The target was tetracycline repressor protein class A from Actinomycetes.

Target sequence: MFTIVGVMSSPSTPHPAEGARAARGRPPRLDQGRTARAALDLLDEAGLDALTMRRLADAVGVQAGALYRHFATKQDLLTVMAERMLEGCSAPPPEGDWSERLTVLAHRMRAALLARRDGARVYAGTHSTGANTLGFAENLVGVLREAGFRDEDAARAVLAVVNFTVGHTLEEQAALQPGDSDAAGAGAAEAGPADPDRLRRAVAAQGFPHLTAALPVLTSTDFAAHFAFGLNLLVQGLRATDRNGPAGASEARP

Starting nanobody (VHH; both chains numbered sequentially, not by an antibody scheme): QVQLQESGGGLVQAGGSLRLSCAASRSIDDFYYMNWYRQPPGMQRELVATIYNTGRIQYADSVKGRFTISRDRARNTVYLQMNSLKPEDTGVYYCNAFLVLSRPPSVYLYWGQGTQVTVSS

Computed backbone of the complex, before any changes:
């Protein structure tokens, strides 16, 4: 269900069918769940730039016009795909200390985006208000409010955590898809940041001593360590803010 | 506690093949993903291959077409089939597994002890 767009475009029942005779019924409607799964499979096979409504129609065995009855644009399809990628993220929030609960939820989101090729790009380009997306946001806000954070701080913290998670995962996935280089076969476009040798050369050519010192980390593929470090900065920043609940109480961790 | 045990490393001539195994002490369906990493001598550990809980697989460019990651759910084991080995594939190979628990809420990245692969020219 698309809430901002989905209230305006929720699936309706087919036109009334009067009898049990097959010749009188409508053609079967598309199963949005099956269609979204097929789109995610195509995303994994071909990437976001190659995902088209025509290729999806071929994959699910329908005419492209049938898809456009449900997804007026590729953006509408991507919104449904993003919603489906977050399936499971809205599962009941973990129990325990607020910082551990928040950490688990952020890692759930990162894992969901990583599980699909270009998954972070799909999510970042959409504004789903479906049950998976809003349920996940509700869990995040709830963890912080139950810990006694002020409503404004809880909301801003959720925005910070989600934006960090998406931004980190965008860069992680870009790093795993080498960009264009000066090597043969590259187009005229500038290479993306995924090429560590290009970054190393650019830093050396422009004489940036602080970036030179940071290059071993900036070119590392230890993405889990990068995510954990940044998430911990957010958690510690939140720990330093005022709360109404019990001060500083943390239970033992596993 | 999750334990990961790598095996299958050894000395092999360039052009040869090896199959690495990573046996887990719990169902591998519980992990969001499992990776193979390698650490060449004197270098940083680098990602080689990933298998996600969805079944999606991803490879580093340097090994595409030569290496294959797979899993055996019945044995709780992930494999790395390494063909057409080159001297630059020499290193310690590690598997890891990413587990997120809800009760108690915990995030774990488990590493195996590593298995040495040496490719002679």
């Amino acid at each position: 269900m698309f809430t901002i767009v989905g209230v305006m475009s929720s699936p309706s029942t087919p036109h009334p069918a009067e009898g049990a005779r097959a010749a009188r019924g409508r053609p079967p409607r598309l199963d949005q769940g099956r269609t979204a799964r097929a789109a995610l499979d195509l995303l994994d096979e071909a990437g976001l730039d190659a995902l088209t409504m025509r290729r999806l129609a071929d994959a699910v065995g329908v005419q492209a016009g049938a898809l456009y009855r449900h997804f007026a644009t590729k953006q509408d399809l991507l919104t449904v795909m993003a919603e489906r990628m977050l399936e499971g993220c809205s599962a009941p929030p973990p129990e325990g200390d607020w910082s551990e609960r928040l950490t688990v939820l952020a890692h759930r989101m990162r894992a969901a985006l990583l599980a699909r090729r270009d998954g972070a790009r799909v999510y970042a380009g959409t504004h789903s208000t479906g049950a998976n997306t809003l349920g996940f946001a509700e869990n995040l806000v709830g963890v912080l409010r139950e810990a006694g954070f002020r409503d404004e701080d809880a909301a801003r913290a959720v925005l910070a955590v989600v934006n960090f998670t998406v931004g980190h995962t965008l860069e992680e996935q870009a790093a795993l898809q080498p960009g264009d280089s000066d090597a043969a076969g590259a187009g005229a476009a500038e290479a993306g940041p995924a090429d560590p040798d290009r970054l190393r050369r650019a830093v050396a050519a422009q004489g940036f001593p602080h970036l030179t010192a940071a290059l071993p980390v900036l070119t590392s593929t230890d993405f889990a360590a990068h995510f954990a470090f940044g998430l911990n900065l957010l958690v510690q920043g939140l720990r330093a803010t005022d709360r109404n609940g019990p001060a500083g109480a943390s239970e033992a961790r596993p | 506690q999750v334990q990961l045990q790598e095996s299958g490393g050894g000395l092999v001539q360039a052009g040869g093949s090896l199959r690495l195994s990573c046996a887990a002490s719990r169902s591998i369906d519980d992990f969001y993903y499992m990776n193979w990493y390698r650490q060449p001598p004197g270098m940083q550990r680098e990602l080689v291959a990933t298998i996600y809980n969805t079944g999606r697989i991803q490879y580093a460019d340097s090994v595409k077409g030569r290496f294959t990651i797979s899993r055996d759910r019945a044995r709780n084991t992930v494999y790395l089939q390494m063909n057409s080995l080159k001297p630059e594939d020499t290193g310690v190979y590690y598997c890891n597994a990413f587990l997120v628990l809800s009760r108690p809420p915990s995030v774990y990245l488990y590493w195996g002890q590593g298995t040495q692969v040496t490719v002679s020219s």

No experiments were involved, and all structures and effects on binding are computational predictions.

In trial 1, P104V was introduced into the starting binder and was predicted to impair binding to the target. P104, in CDR3, had made no persistent contact with the target, yet with valine in its place the binder could not be positioned with confidence. No lost side-chain contact accounted for this. Proline restricts the backbone, so it may have helped to hold the loop in a suitable shape. The starting design remained the baseline.

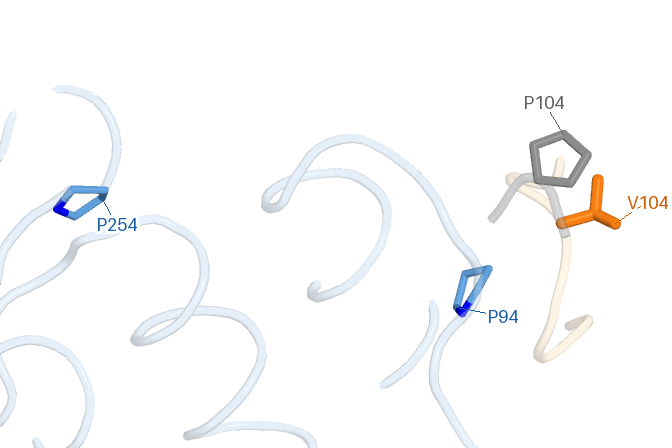
P104V near target residues P94 and P254, with the old side chain in gray, the new one in orange and target residues in blue. Dashes in these pictures mark polar contacts in a single prediction; the description keeps to bonds found in a majority of the models.

Trial 2 tested R56Y+Y108K, for which predicted affinity declined from the baseline. R56, in CDR2, had rested against target R116 and R117, whereas Y108, in CDR3, had no lasting contact. The variant gave no reliable binding arrangement, so its new contacts could not be assessed. One mutation removed a positive charge and the other replaced an aromatic ring with one, and this trial alone could not separate their effects. The pair was not kept.

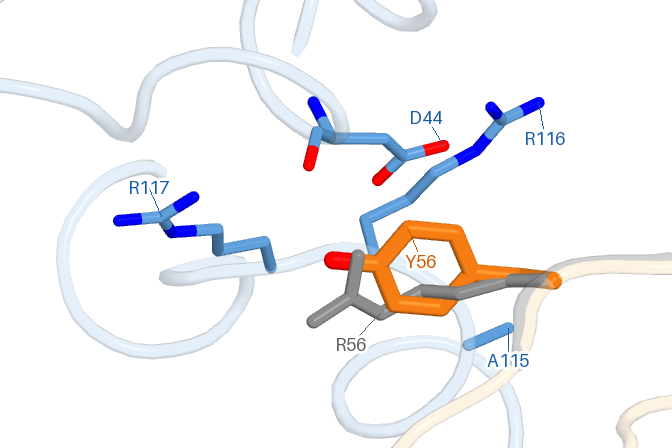
R56Y, with the variant laid onto the earlier design's pose, beside target D44, A115, R116 and R117.

The R56Y+L101T variant of trial 3 was predicted to be far better able to bind the target. Y56 preserved the packing against target R116 and R117 and extended it to D44 and A115. A tyrosine ring can lie along arginine side chains without bringing another positive charge to them, which may have suited this patch. Position 101, in CDR3, made no consistent contact as either leucine or threonine. Elsewhere, binder T54 gained packing on target A115 and the backbone of binder S106 formed a hydrogen bond to target E100, while binder P105 lost its packing on target P94.

Neither mutation was tested alone, so the gain belonged to the pair. The contrast with trial 2 suggested that Y108K had been harmful, that L101T was helpful, or both. R56Y+L101T became the baseline.

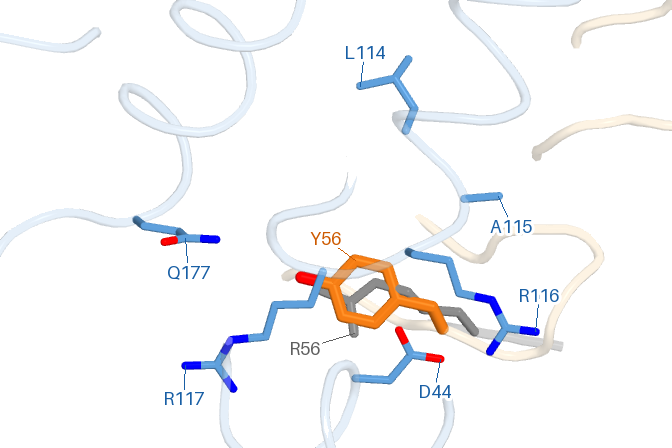
R56Y among target residues D44, L114, A115, R116, R117 and Q177.

When introduced in trial 4, V100I improved predicted binding. V100, in CDR3, had only grazed V104, H107 and R108 on a target helix, and I100 packed against the same residues. Isoleucine keeps the branched, nonpolar character of valine and adds one carbon, which probably closed a small gap. Binder framework residue Y37 also gained a hydrogen bond to the backbone of target T221. V100I was carried into the baseline.

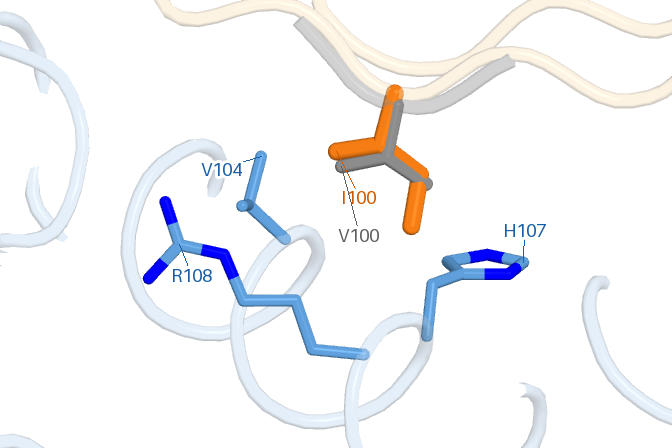
V100I beside target V104, H107 and R108.

For Y52W, in trial 5, computed affinity fell far below the baseline. Y52, in CDR2, had packed on target L114 and A115. W52 still did so, but the binder shifted on the target. Hydrogen bonds from binder Y37 to the target T221 backbone and from binder Q44 to target T219 were lost, as was the packing of binder T54 on target R116. The larger ring apparently could be accommodated only at the expense of contacts elsewhere. Tyrosine was retained.

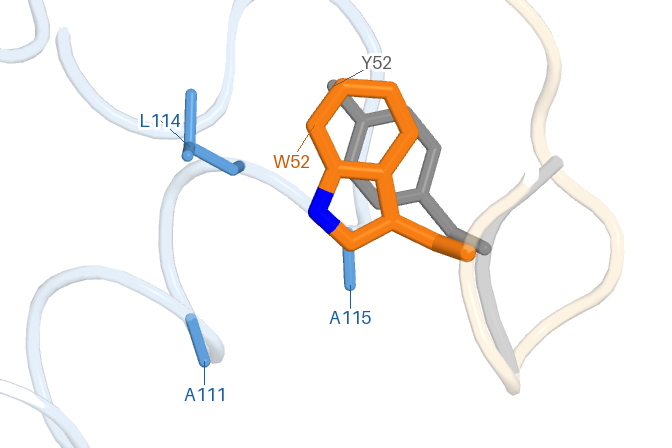
Y52W beside target A111, L114 and A115.

In trial 6, the V107F variant was expected to be much less able to bind. V107, in CDR3, had lain against target V104 and H107, on the helical face also used by binder I100. With phenylalanine, no dependable complex was obtained. The valine probably already filled the available space, leaving too little room for a ring. The baseline was unchanged.

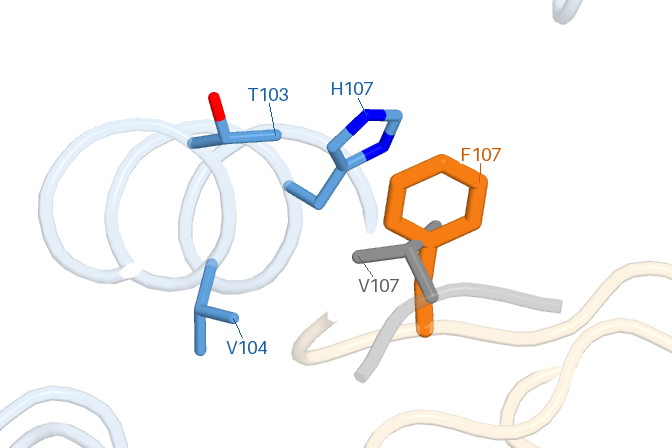
V107F, with the variant superposed on the earlier design's pose, near target T103, V104 and H107.

Introducing Y52R in trial 7 was predicted to impair binding severely. The mutation removed the ring that had covered target L114 and A115, and the position of the binder became uncertain. Arginine is flexible and charged, and was likely a poor match for a nonpolar patch adjoining target R116 and R117. Together with trial 5, this suggested that position 52 needed both nonpolar character and a size near that of tyrosine. The mutation was discarded.

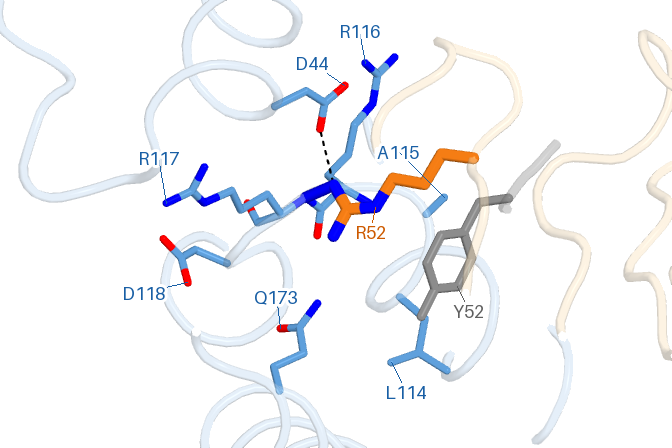
Y52R with target D44, L114, A115, R116, R117, D118 and Q173.

Trial 8 tested Y56N, and modelled affinity dropped sharply from the baseline. Y56 had spanned target D44, A115, R116 and R117, whereas the asparagine variant had no well-defined placement. Asparagine is polar but short, and presumably could not replace the broad packing surface of the ring. This single mutation showed that the baseline's predicted binding depended on position 56, and Y56 stayed.

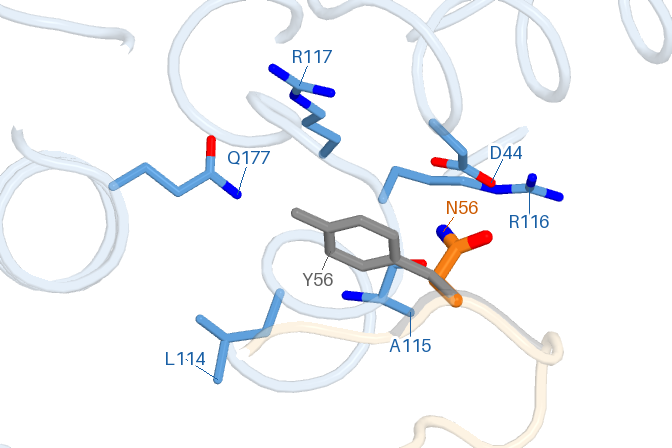
Y56N, with the variant laid onto the earlier design's pose, among target D44, L114, A115, R116, R117 and Q177.

The P104I variant of trial 9 was predicted to be far less able to bind the target. In this baseline, P104 only brushed target E95. I104 packed on target A91 and R108, but it did so in a different binding pose, so these contacts were not simple additions to the existing interface. As in trial 1, a branched nonpolar residue failed to substitute for proline, consistent with a role for P104 in shaping CDR3. The baseline was kept.

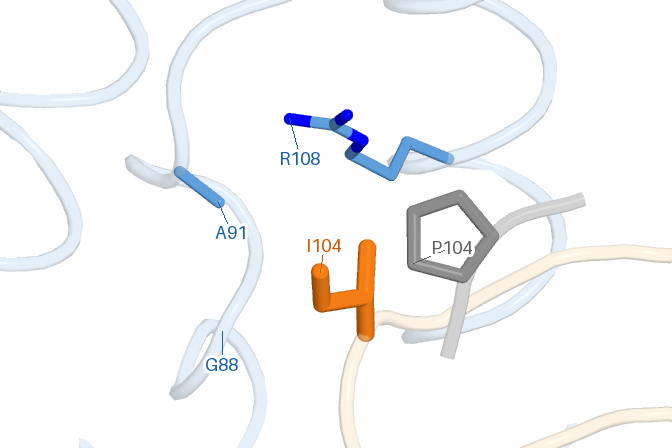
P104I, with the old binder laid onto the new pose, near target G88, A91 and R108.

When introduced together in trial 10, Y52R+Y56L greatly weakened predicted binding. Both CDR2 rings were removed, one from target L114 and A115 and the other from target D44, A115, R116 and R117, and no trustworthy pose emerged. Y52R had been highly unfavorable on its own, so the trial said little about leucine at position 56 beyond its failure to compensate. Neither mutation was adopted.

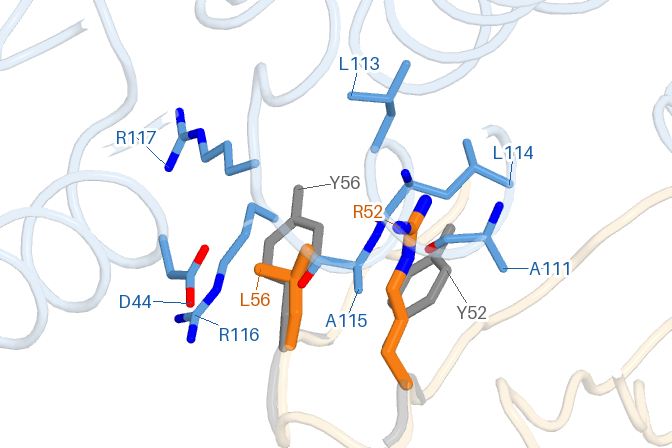
Y52R+Y56L, with the variant superposed on the earlier design's pose, near target D44, A111, L113, L114, A115, R116 and R117.

For Y56R+S106T, in trial 11, predicted affinity declined from the baseline. The restored R56 packed on target R116 and R117 and formed a hydrogen bond to the L114 backbone, but lacked the tyrosine's packing on D44 and A115. In CDR3, S106 had packed on and hydrogen-bonded to target E100, whereas T106 merely grazed target V104. Binder T54 also lost its packing on target R116.

Other CDR3 residues gained contacts: S102 formed a hydrogen bond to target R108, and R103 and P105 packed on target E95. These gains evidently did not offset the losses, although the decline could not be assigned to either mutation. The baseline stood.

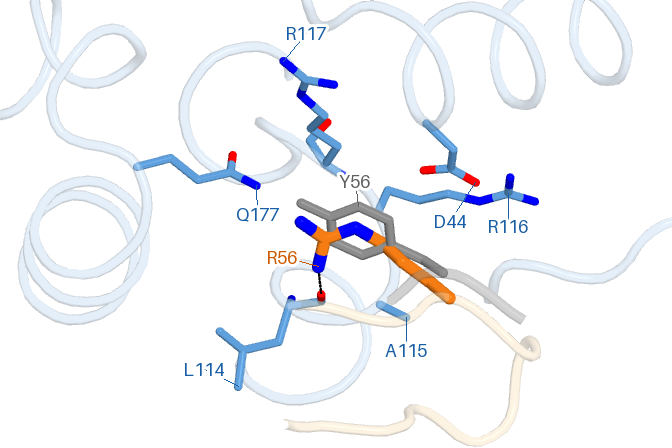
Y56R among target D44, L114, A115, R116, R117 and Q177.

In trial 12, the T54V+F98L variant was computed to be much less able to bind. T54, in CDR2, had packed on target A115 and R116 and hydrogen-bonded to the A115 backbone, while F98, in CDR3, had packed on target H107. The variant could not be placed reliably. Valine resembles threonine in shape but lacks its hydroxyl, and leucine lacks the flat ring of phenylalanine, so either loss or both could have been responsible. The pair was dropped.

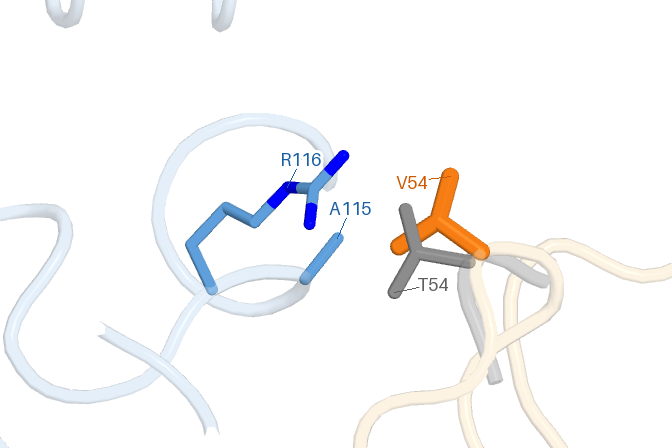
T54V, with the variant laid onto the earlier design's pose, beside target A115 and R116.

Introduced in trial 13, P105A+S106N was predicted to improve binding. P105, in CDR3, had made only marginal contact with target E100. A105 packed on target P94, E100 and V104 and formed a backbone-to-backbone hydrogen bond with E95. Replacing proline frees a backbone NH and relaxes the chain, which may have let the loop settle closer to the target. N106 gave up the serine's contacts with target E100 and only skimmed V104. Binder S102 gained packing on target P92 and a hydrogen bond to R108, and binder R103 packed on target E95.

The S102 bond to target R108 and the R103 packing had also appeared in trial 11, so they may have followed from replacing S106, and they did not guarantee a gain. Neither mutation was isolated, and both entered the baseline.

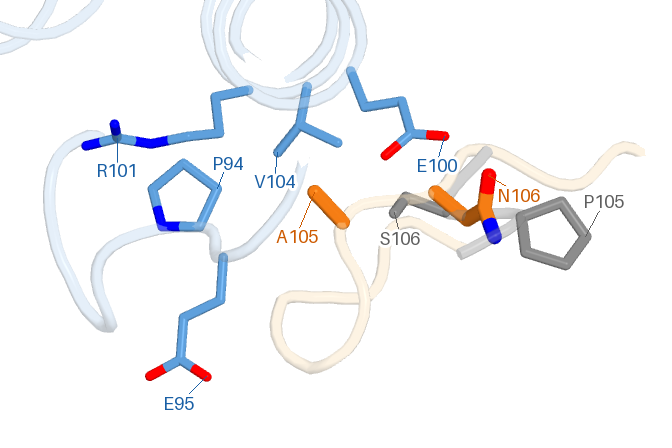
P105A+S106N, with the old binder laid onto the new pose, near target P94, E95, E100, R101 and V104.

Trial 14 tested T54L+Y56W, for which predicted affinity fell steeply from the baseline. T54 had packed on target A115 and R116 and bonded to the A115 backbone. Y56 had packed on target D44, A115, R116 and R117 and by now also hydrogen-bonded to Q177. The variant yielded no credible binding mode. Enlarging both neighboring CDR2 residues while removing their hydroxyls may have crowded the site and cost hydrogen bonds, but the individual effects were unresolved. The pair was not kept.

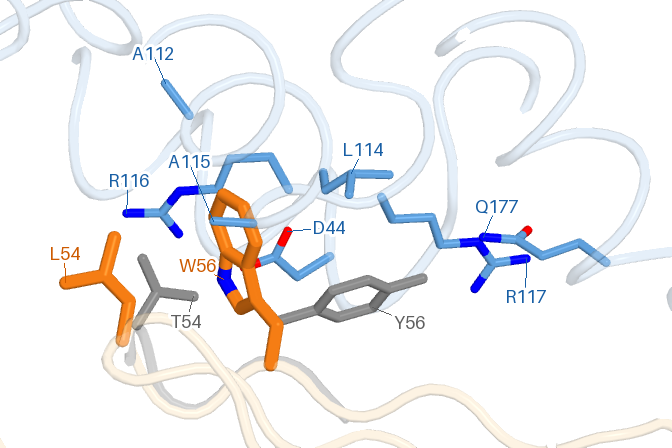
T54L+Y56W, with the variant superposed on the earlier design's pose, near target D44, A112, L114, A115, R116, R117 and Q177.

The best design overall was that of trial 13, carrying R56Y+V100I+L101T+P105A+S106N. It was predicted to bind far better than the starting nanobody, and its interface was modelled with confidence.

Final sequence: QVQLQESGGGLVQAGGSLRLSCAASRSIDDFYYMNWYRQPPGMQRELVATIYNTGYIQYADSVKGRFTISRDRARNTVYLQMNSLKPEDTGVYYCNAFLITSRPANVYLYWGQGTQVTVSS

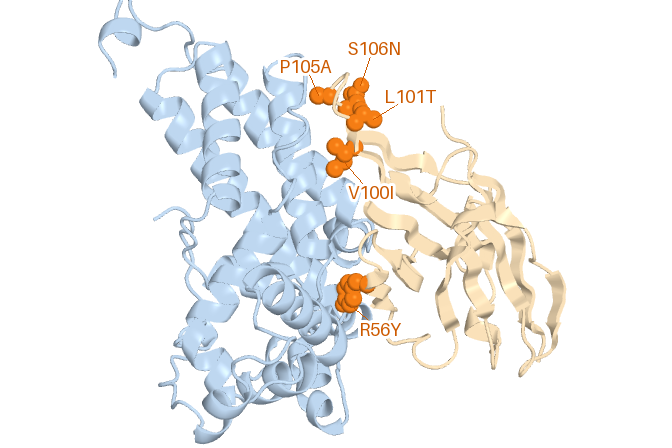
The whole final complex, with the target in pale blue, the binder in pale orange and side chains that differ from the start as orange spheres.

Against target L114 to R117, the predictions favored tyrosines at binder positions 52 and 56, with a small hydroxyl-bearing threonine at 54. Along the target helix bearing V104, H107 and R108, they favored closely fitted nonpolar side chains: isoleucine at 100, valine at 107 and F98, although F98, like T54, was only ever changed in a pair. Near target P92 to E95, the favored CDR3 kept P104 and combined A105 with N106, with S102 and A105 bonding to the target E95 backbone and R103 forming a salt bridge with E95.

The remaining contacts were never varied. Binder Y32 and Y33 met target A111 and R110, binder Y37, Q44 and L47 formed hydrogen bonds with the target's P216 to T221 stretch, and binder L47, Q58 and D61 packed around target L176 and P178. The predictions disfavored larger rings at binder positions 52 and 107, arginine at 52, a short polar residue at 56, and branched replacements for P104, despite how little that proline touched the target.